An arginine set among hydrophobic side chains marked this site on coenzyme PQQ synthesis protein D from Eubacteriales. Facing it was a helical minibinder of 92 residues. All structures here were computed, and every effect on binding was predicted from them, not measured.

The target: MKLKKEFVLRRLADCNVVLYIGEGAANLNGMTTLNETGRFLWEQLQTEKTVDQLVSALREEYEVDEETAYQHVQAFTNKLKEEGYLE

The starting binder: NSSSASISAAFAGLSSSKRKRLRKEIEKKLKKLEEKIKAIVSELNKIRKEKDSEDRRKAYEKALKELDKPLAEYIKLQKLLAALGGFSIFVQ

In silico complex, binder last:
Amino acid sequence: MKLKKEFVLRRLADCNVVLYIGEGAANLNGMTTLNETGRFLWEQLQTEKTVDQLVSALREEYEVDEETAYQHVQAFTNKLKEEGYLE
Amino acid sequence: NSSSASISAAFAGLSSSKRKRLRKEIEKKLKKLEEKIKAIVSELNKIRKEKDSEDRRKAYEKALKELDKPLAEYIKLQKLLAALGGFSIFVQ
């Protein structure tokens, strides 16, 4: 799985913001924020990744057990699929 | 991050007319910021369609950086506007 190029992440002082810059971006609809874990996984998904690769990356960055890491990655990637962020 | 409850408390002492005037000022600033952000987004969309080159990549990165200040101010003002309106919704 890999993020669409039309979605950009900006790391601001107080938040991480995703916005759409593709066709029809005349309104700023779909602007959203990510916590630090979401920002980390978002940056991993700039290149093609599997769920297993995302879990391995998450566990390398954070002290989290494998089952918890899978739950977080699955929740995040399911939300990305539902919201249409993935290629 | 600072909670919306903390922001709402800061506005609790304002009169109705002062809150209304402040909302109008914030809305005016948001409109100007939105126009600026839309212009940068349009520029980004144009640049990403150009032939891949080092110059294109540099122009794209420069335009992304130009978003940071107006985007941060836009989000800050949206939170303030919500607190001014959201306070009225909470006091039912």

That arginine was the target's R10. The binder's helix 3 lay across it and the nearby V8, L12, V17 and L19, while helix 2 met the target loop from I21 to L28.

## Variant 1: Helix 3

We began with L64->Y/D68->N/L71->F/A72->S. L64 had packed on target V8 and R10, D68 had formed a salt bridge with R10, L71 had touched R10, L12, V17 and M31, and A72 had grazed L12.

Predicted affinity fell sharply, and no reliable complex emerged. Asparagine removed a complementary charge, and the two rings may have crowded the interface.

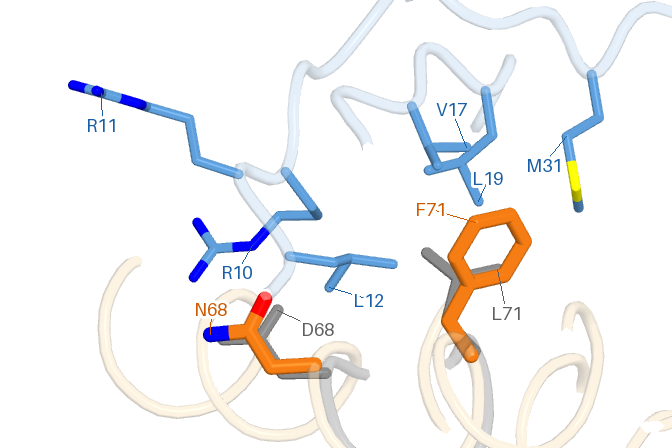
L71->F and D68->N overlaid near target R10, L12 and V17, with old side chains gray, new ones orange and target residues blue. In every panel, a dashed line is a polar contact in that particular model; the discussion ignores those that don't recur across predictions.

## Variant 2: Positions 45 and 75

In N45->A/I75->T, the asparagine had rested on target G22, and the isoleucine on C15 and V17.

There was a steep fall in predicted affinity. A45 only brushed target I21, and T75 kept C15 alone. A hydroxyl may have suited that nonpolar patch poorly, though either mutation could have been responsible.

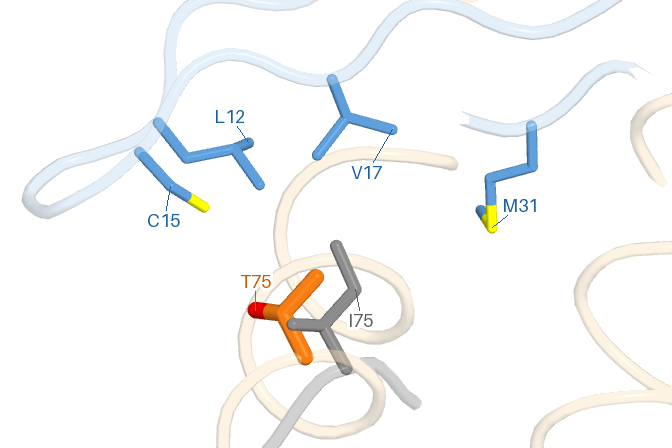
I75->T beside target C15 and V17.

## Variant 3: Both helices

Next came E34->M/V41->R/E61->Q/K65->E. E34 had packed on target L28 and V41 on I21. E61 had no lasting partner, and K65 skimmed R10.

Predicted affinity fell. R41 reached target L19, L28 and the Y20 backbone, but left I21. With M34 and I37 both off target L28, and L71 off L12, the new contacts probably cost too much existing packing.

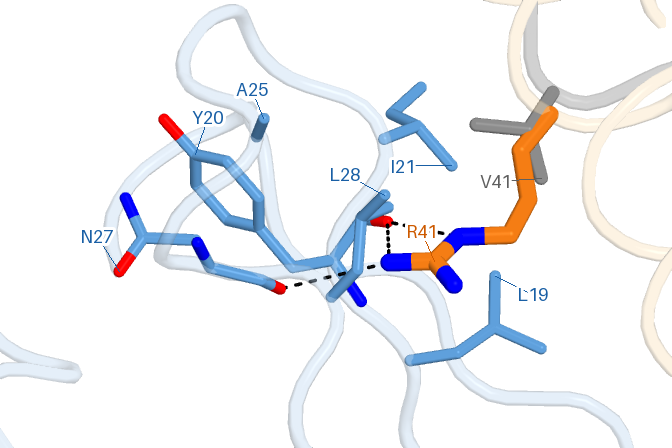
V41->R among target L19, Y20, I21 and L28.

## Variant 4: Two lysines

K49->R/K65->P replaced a lysine paired with target E23 and another at the fringe of R10.

The pair lowered predicted affinity. R49 preserved the salt bridge, and L67 even gained target R10, so the contacts offered little explanation. Proline, which lacks a backbone hydrogen-bond donor, may have disturbed helix 3.

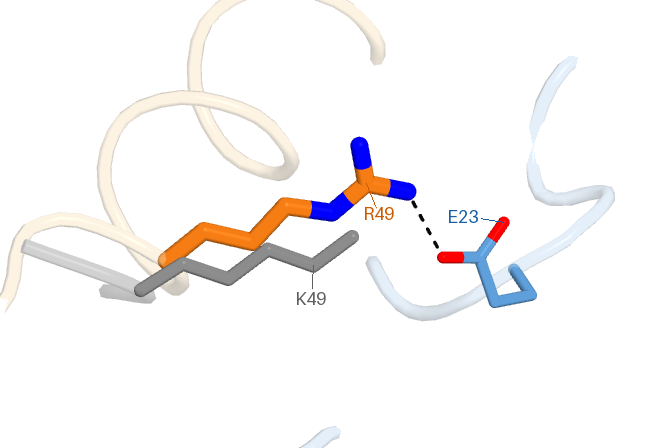
K49->R next to target E23.

## Variant 5: Positions 34 and 38

Before E34->A/K38->E, the glutamate had packed on target L28, and the lysine had packed on A26 and hydrogen-bonded to its backbone.

Predicted affinity went down. E38 retained a backbone bond, and Y74 gained a bond to target N29. Packing thinned at both mutated positions, however, which plausibly outweighed that gain.

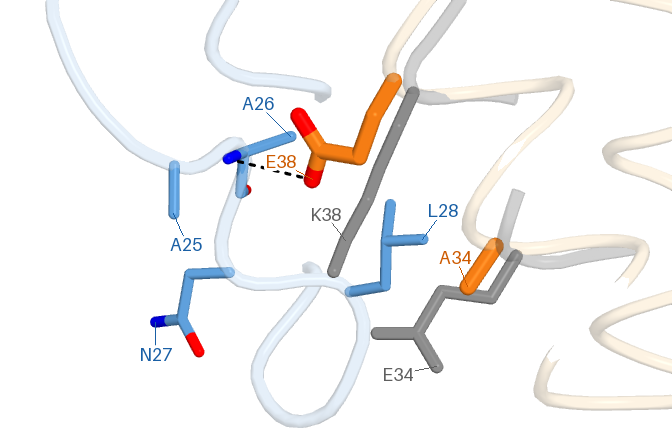
K38->E and E34->A along target A26 and L28.

## Variant 6: Across the interface

In I37->V/N45->M/R48->M/L71->R, the first three residues had contacted target L28, G22 and E6 respectively, the last through a salt bridge. L71 had sat in the hydrophobic patch beside R10.

Predicted affinity plunged, leaving no trustworthy pose. A positive charge among nonpolar groups and near the target's arginine was a likely cause, though not an isolated one.

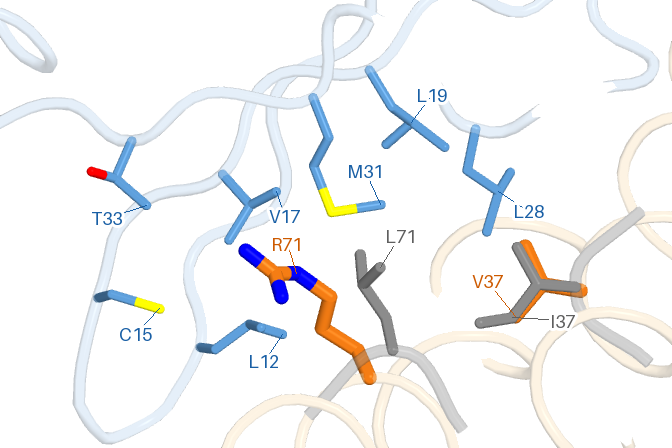
L71->R and I37->V overlaid near target L12, V17, L28 and M31.

## Variant 7: Three acids and a leucine

E34->N/L44->T/E61->D/D68->I changed the residues facing target L28 and I21, the unengaged E61, and the salt-bridge partner of R10.

The result was a large fall in predicted affinity, with no dependable docking. Isoleucine could not balance the charge of target R10, and threonine offered I21 less hydrophobic surface. Both may have mattered.

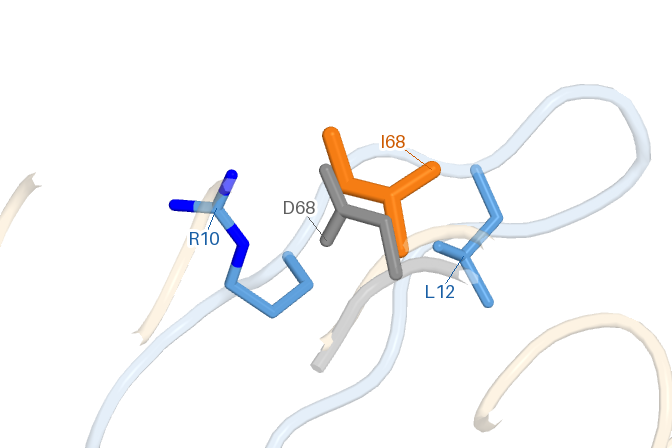
D68->I overlaid near target R10 and L12.

## Variant 8: The tail

I89->R/F90->L altered the binder's C-terminal loop, where neither residue had held a steady contact.

Predicted affinity rose, and this became the running best. R89 packed on target L28 and hydrogen-bonded to N29 and the N27 backbone, while L90 grazed T33. The V91 backbone also bonded to target T32, N45 bonded to E23, and L71 gained L19. Recruiting the tail apparently widened the interface.

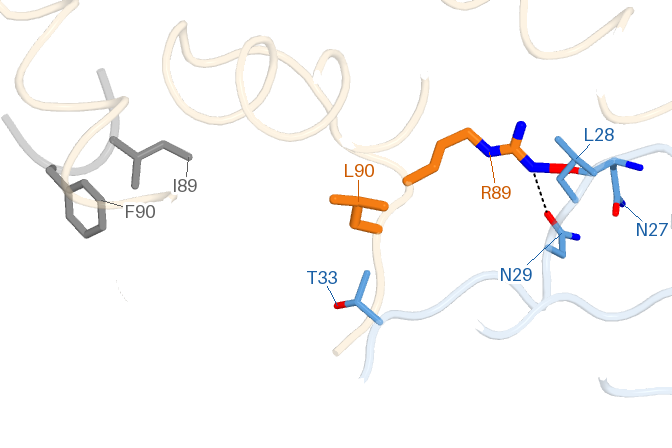
I89->R and F90->L overlaid near target N27, L28, N29 and T33.

## Variant 9: The same pair

On that new background, R89->K/L90->I replaced the arginine spanning target N27 to N29 and the leucine near T33.

Predicted affinity held level, and the running best stayed. K89 made only glancing contacts and L71 lost target L19, but I90 packed on M31. Either that compensated, or the arginine's bonds were dispensable.

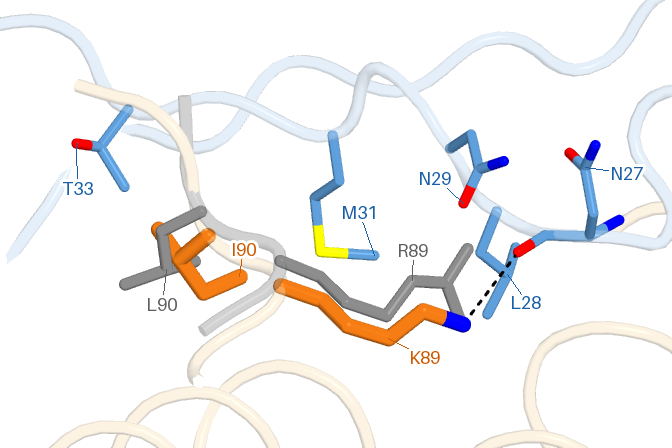
R89->K and L90->I near target N27, N29 and M31.

## Variant 10: Helices and tail

In V41->I/R48->M/K65->R/R89->K, V41 and R48 had both been packing on target I21, K65 skimming R10, and R89 holding N27 to N29.

Little changed in predicted affinity, so these mutations were set aside. I41 added target L19, and M48 added K5 and E6, while K89 lost steady contact. Gains and losses may have cancelled, and R89 again looked replaceable.

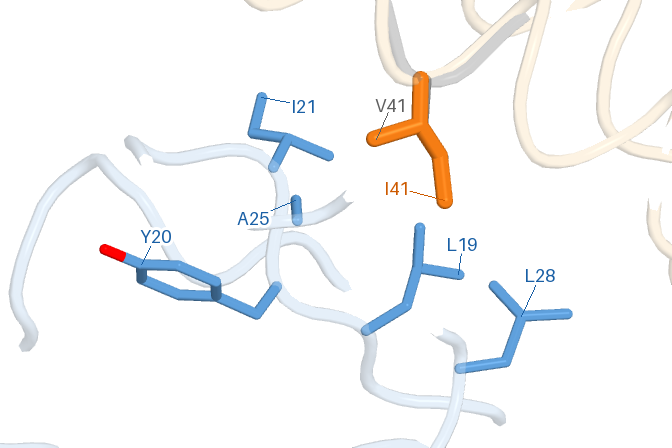
V41->I beside target L19 and I21.

## Variant 11: Positions 64 and 72

L64->G/A72->P replaced the leucine on target V8 and R10 and the alanine bordering L12.

Predicted affinity collapsed, and the binder's placement became uncertain. Glycine removed a packing side chain, and both new residues are poor helix formers, so helix 3 probably suffered.

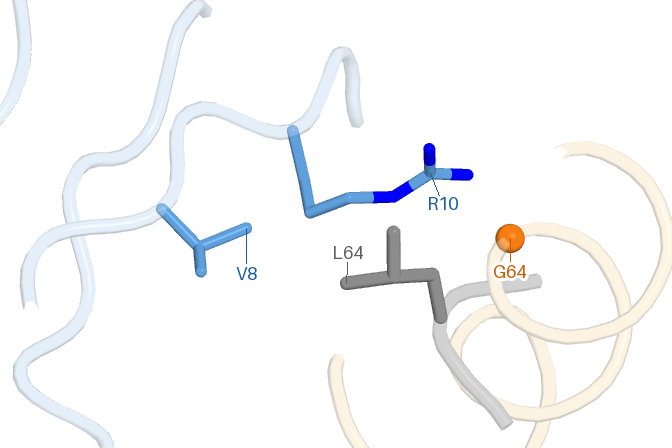
L64->G near target V8 and R10.

## Variant 12: Helix 2 and the terminus

Then came L44->F/K49->Y/V91->Y/Q92->E. L44 had touched target I21, and K49 had paired with E23. V91 had bonded through its backbone to T32 and T33, and Q92 likewise to K79.

Down went predicted affinity, by a wide margin and without a credible pose. The lost charge pair or the added aromatic bulk could have explained it.

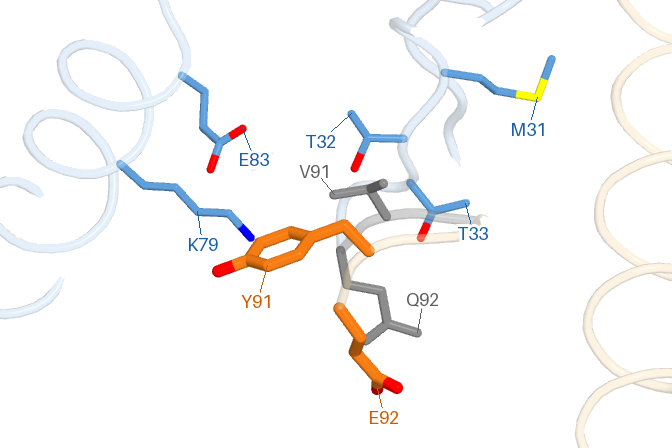
V91->Y and Q92->E overlaid near target T32, T33 and K79.

## Variant 13: Along the chain

In N1->Y/Y60->F/L71->P/L90->R, N1 had been free, Y60 on target I21, L71 on the patch around L12 and L19, and L90 just reaching T33.

Predicted affinity fell heavily, and no convincing complex formed. Proline at 71 was the chief suspect, since it could both shrink that broad contact and kink the helix.

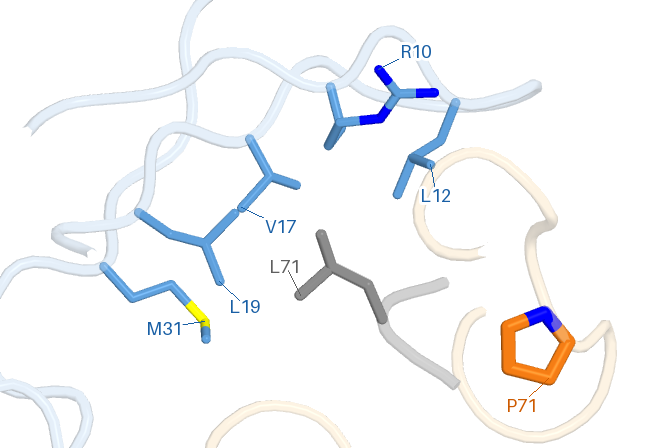
L71->P overlaid near target R10, L12, V17, L19 and M31.

## Variant 14: Two isoleucines and the loops

N1->S/I37->Y/I75->V/F87->I changed two unengaged residues, along with I37 on target L28 and I75 on C15 and V17.

This raised predicted affinity, giving a new running best. Y37 packed on target L19, A25, N27 and L28 and hydrogen-bonded to the Y20 backbone. E34 gained a bond to the L28 backbone, although K38 and N45 lost their hydrogen bonds. V75 kept only target C15, so losing V17 was evidently tolerable, while S1 and I87 remained unengaged. Tyrosine, with a ring for packing and a hydroxyl for bonding, was the likeliest contributor, but was never tested alone.

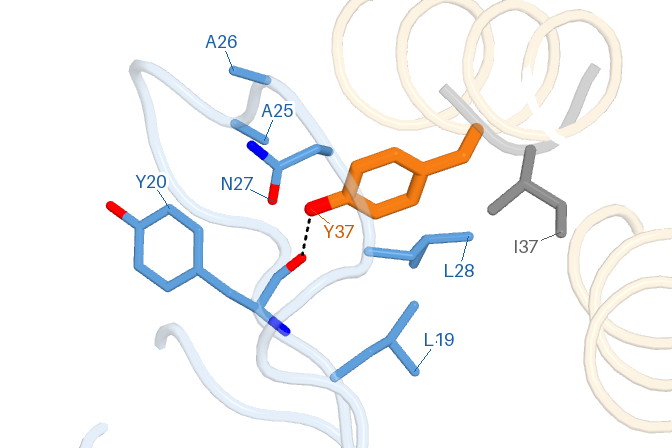
I37->Y among target L19, Y20, A25, N27 and L28.

## Variant 15: Positions 12 and 29

A12->S/K29->R affected helices 1 and 2, at residues with no stable target contact.

Predicted affinity was essentially unchanged, and the running best stood. Neither replacement engaged the target, which presumably explained the indifference.

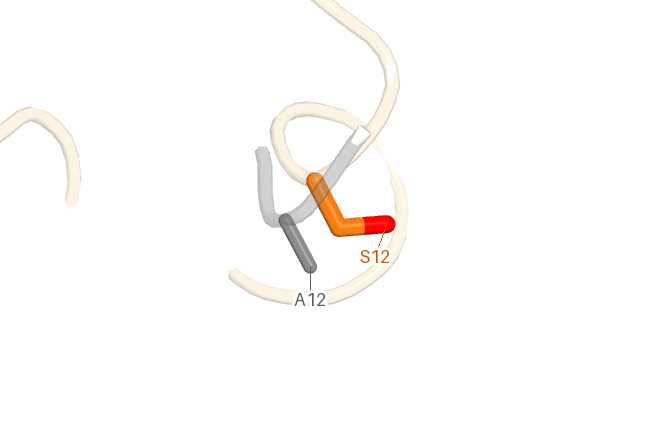
A12->S, with no target residue close enough to draw.

## Variant 16: Mostly helix 3

In N45->D/Y60->E/D68->L/L71->Q, N45 had packed on target E23, Y60 had grazed I21, D68 had paired with R10, and L71 had covered R10, L12, L19 and L28.

A severe fall in predicted affinity followed, with no reliable pose. The likely liabilities were an acid beside target E23, a missing salt bridge and a polar amide in the hydrophobic patch.

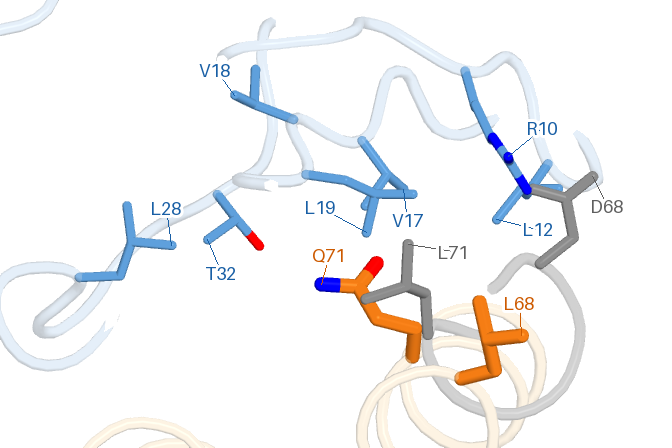
L71->Q and D68->L near target R10, L12, L19 and L28.

## What the target favored

The overall best was variant 14, carrying I89->R/F90->L and N1->S/I37->Y/I75->V/F87->I. Its predicted affinity was far above the start's, and its interface was modelled with confidence.

Its sequence: SSSSASISAAFAGLSSSKRKRLRKEIEKKLKKLEEKYKAIVSELNKIRKEKDSEDRRKAYEKALKELDKPLAEYVKLQKLLAALGGISRLVQ

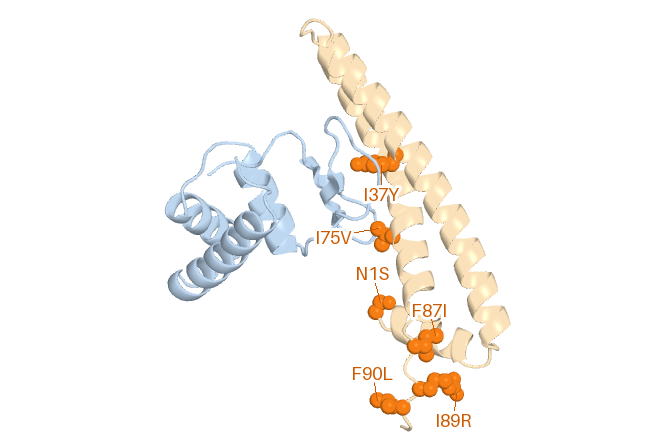
The final complex, with the target pale blue, the binder pale orange and side chains differing from the start as orange spheres.

On helix 3, the predictions favored an acid at 68 against target R10, leucines at 64 and 71 on the hydrophobic strands, Y74 over L28 and M31, and a branched nonpolar residue at 75 against C15. Every variant changing 64, 68 or 71 fared much worse, though always with other mutations present.

On helix 2, they favored tyrosine at 37 reaching the target's Y20 backbone, aliphatic residues at 41 and 44 on I21, and long side chains at 34 and 38 against the loop from A26 to L28. The tail's side chains appeared more negotiable, and R89 was not among the final contacts.

The predictions argued against proline or glycine in helix 3, polar groups in the hydrophobic patch, and leaving target R10 without its acidic partner.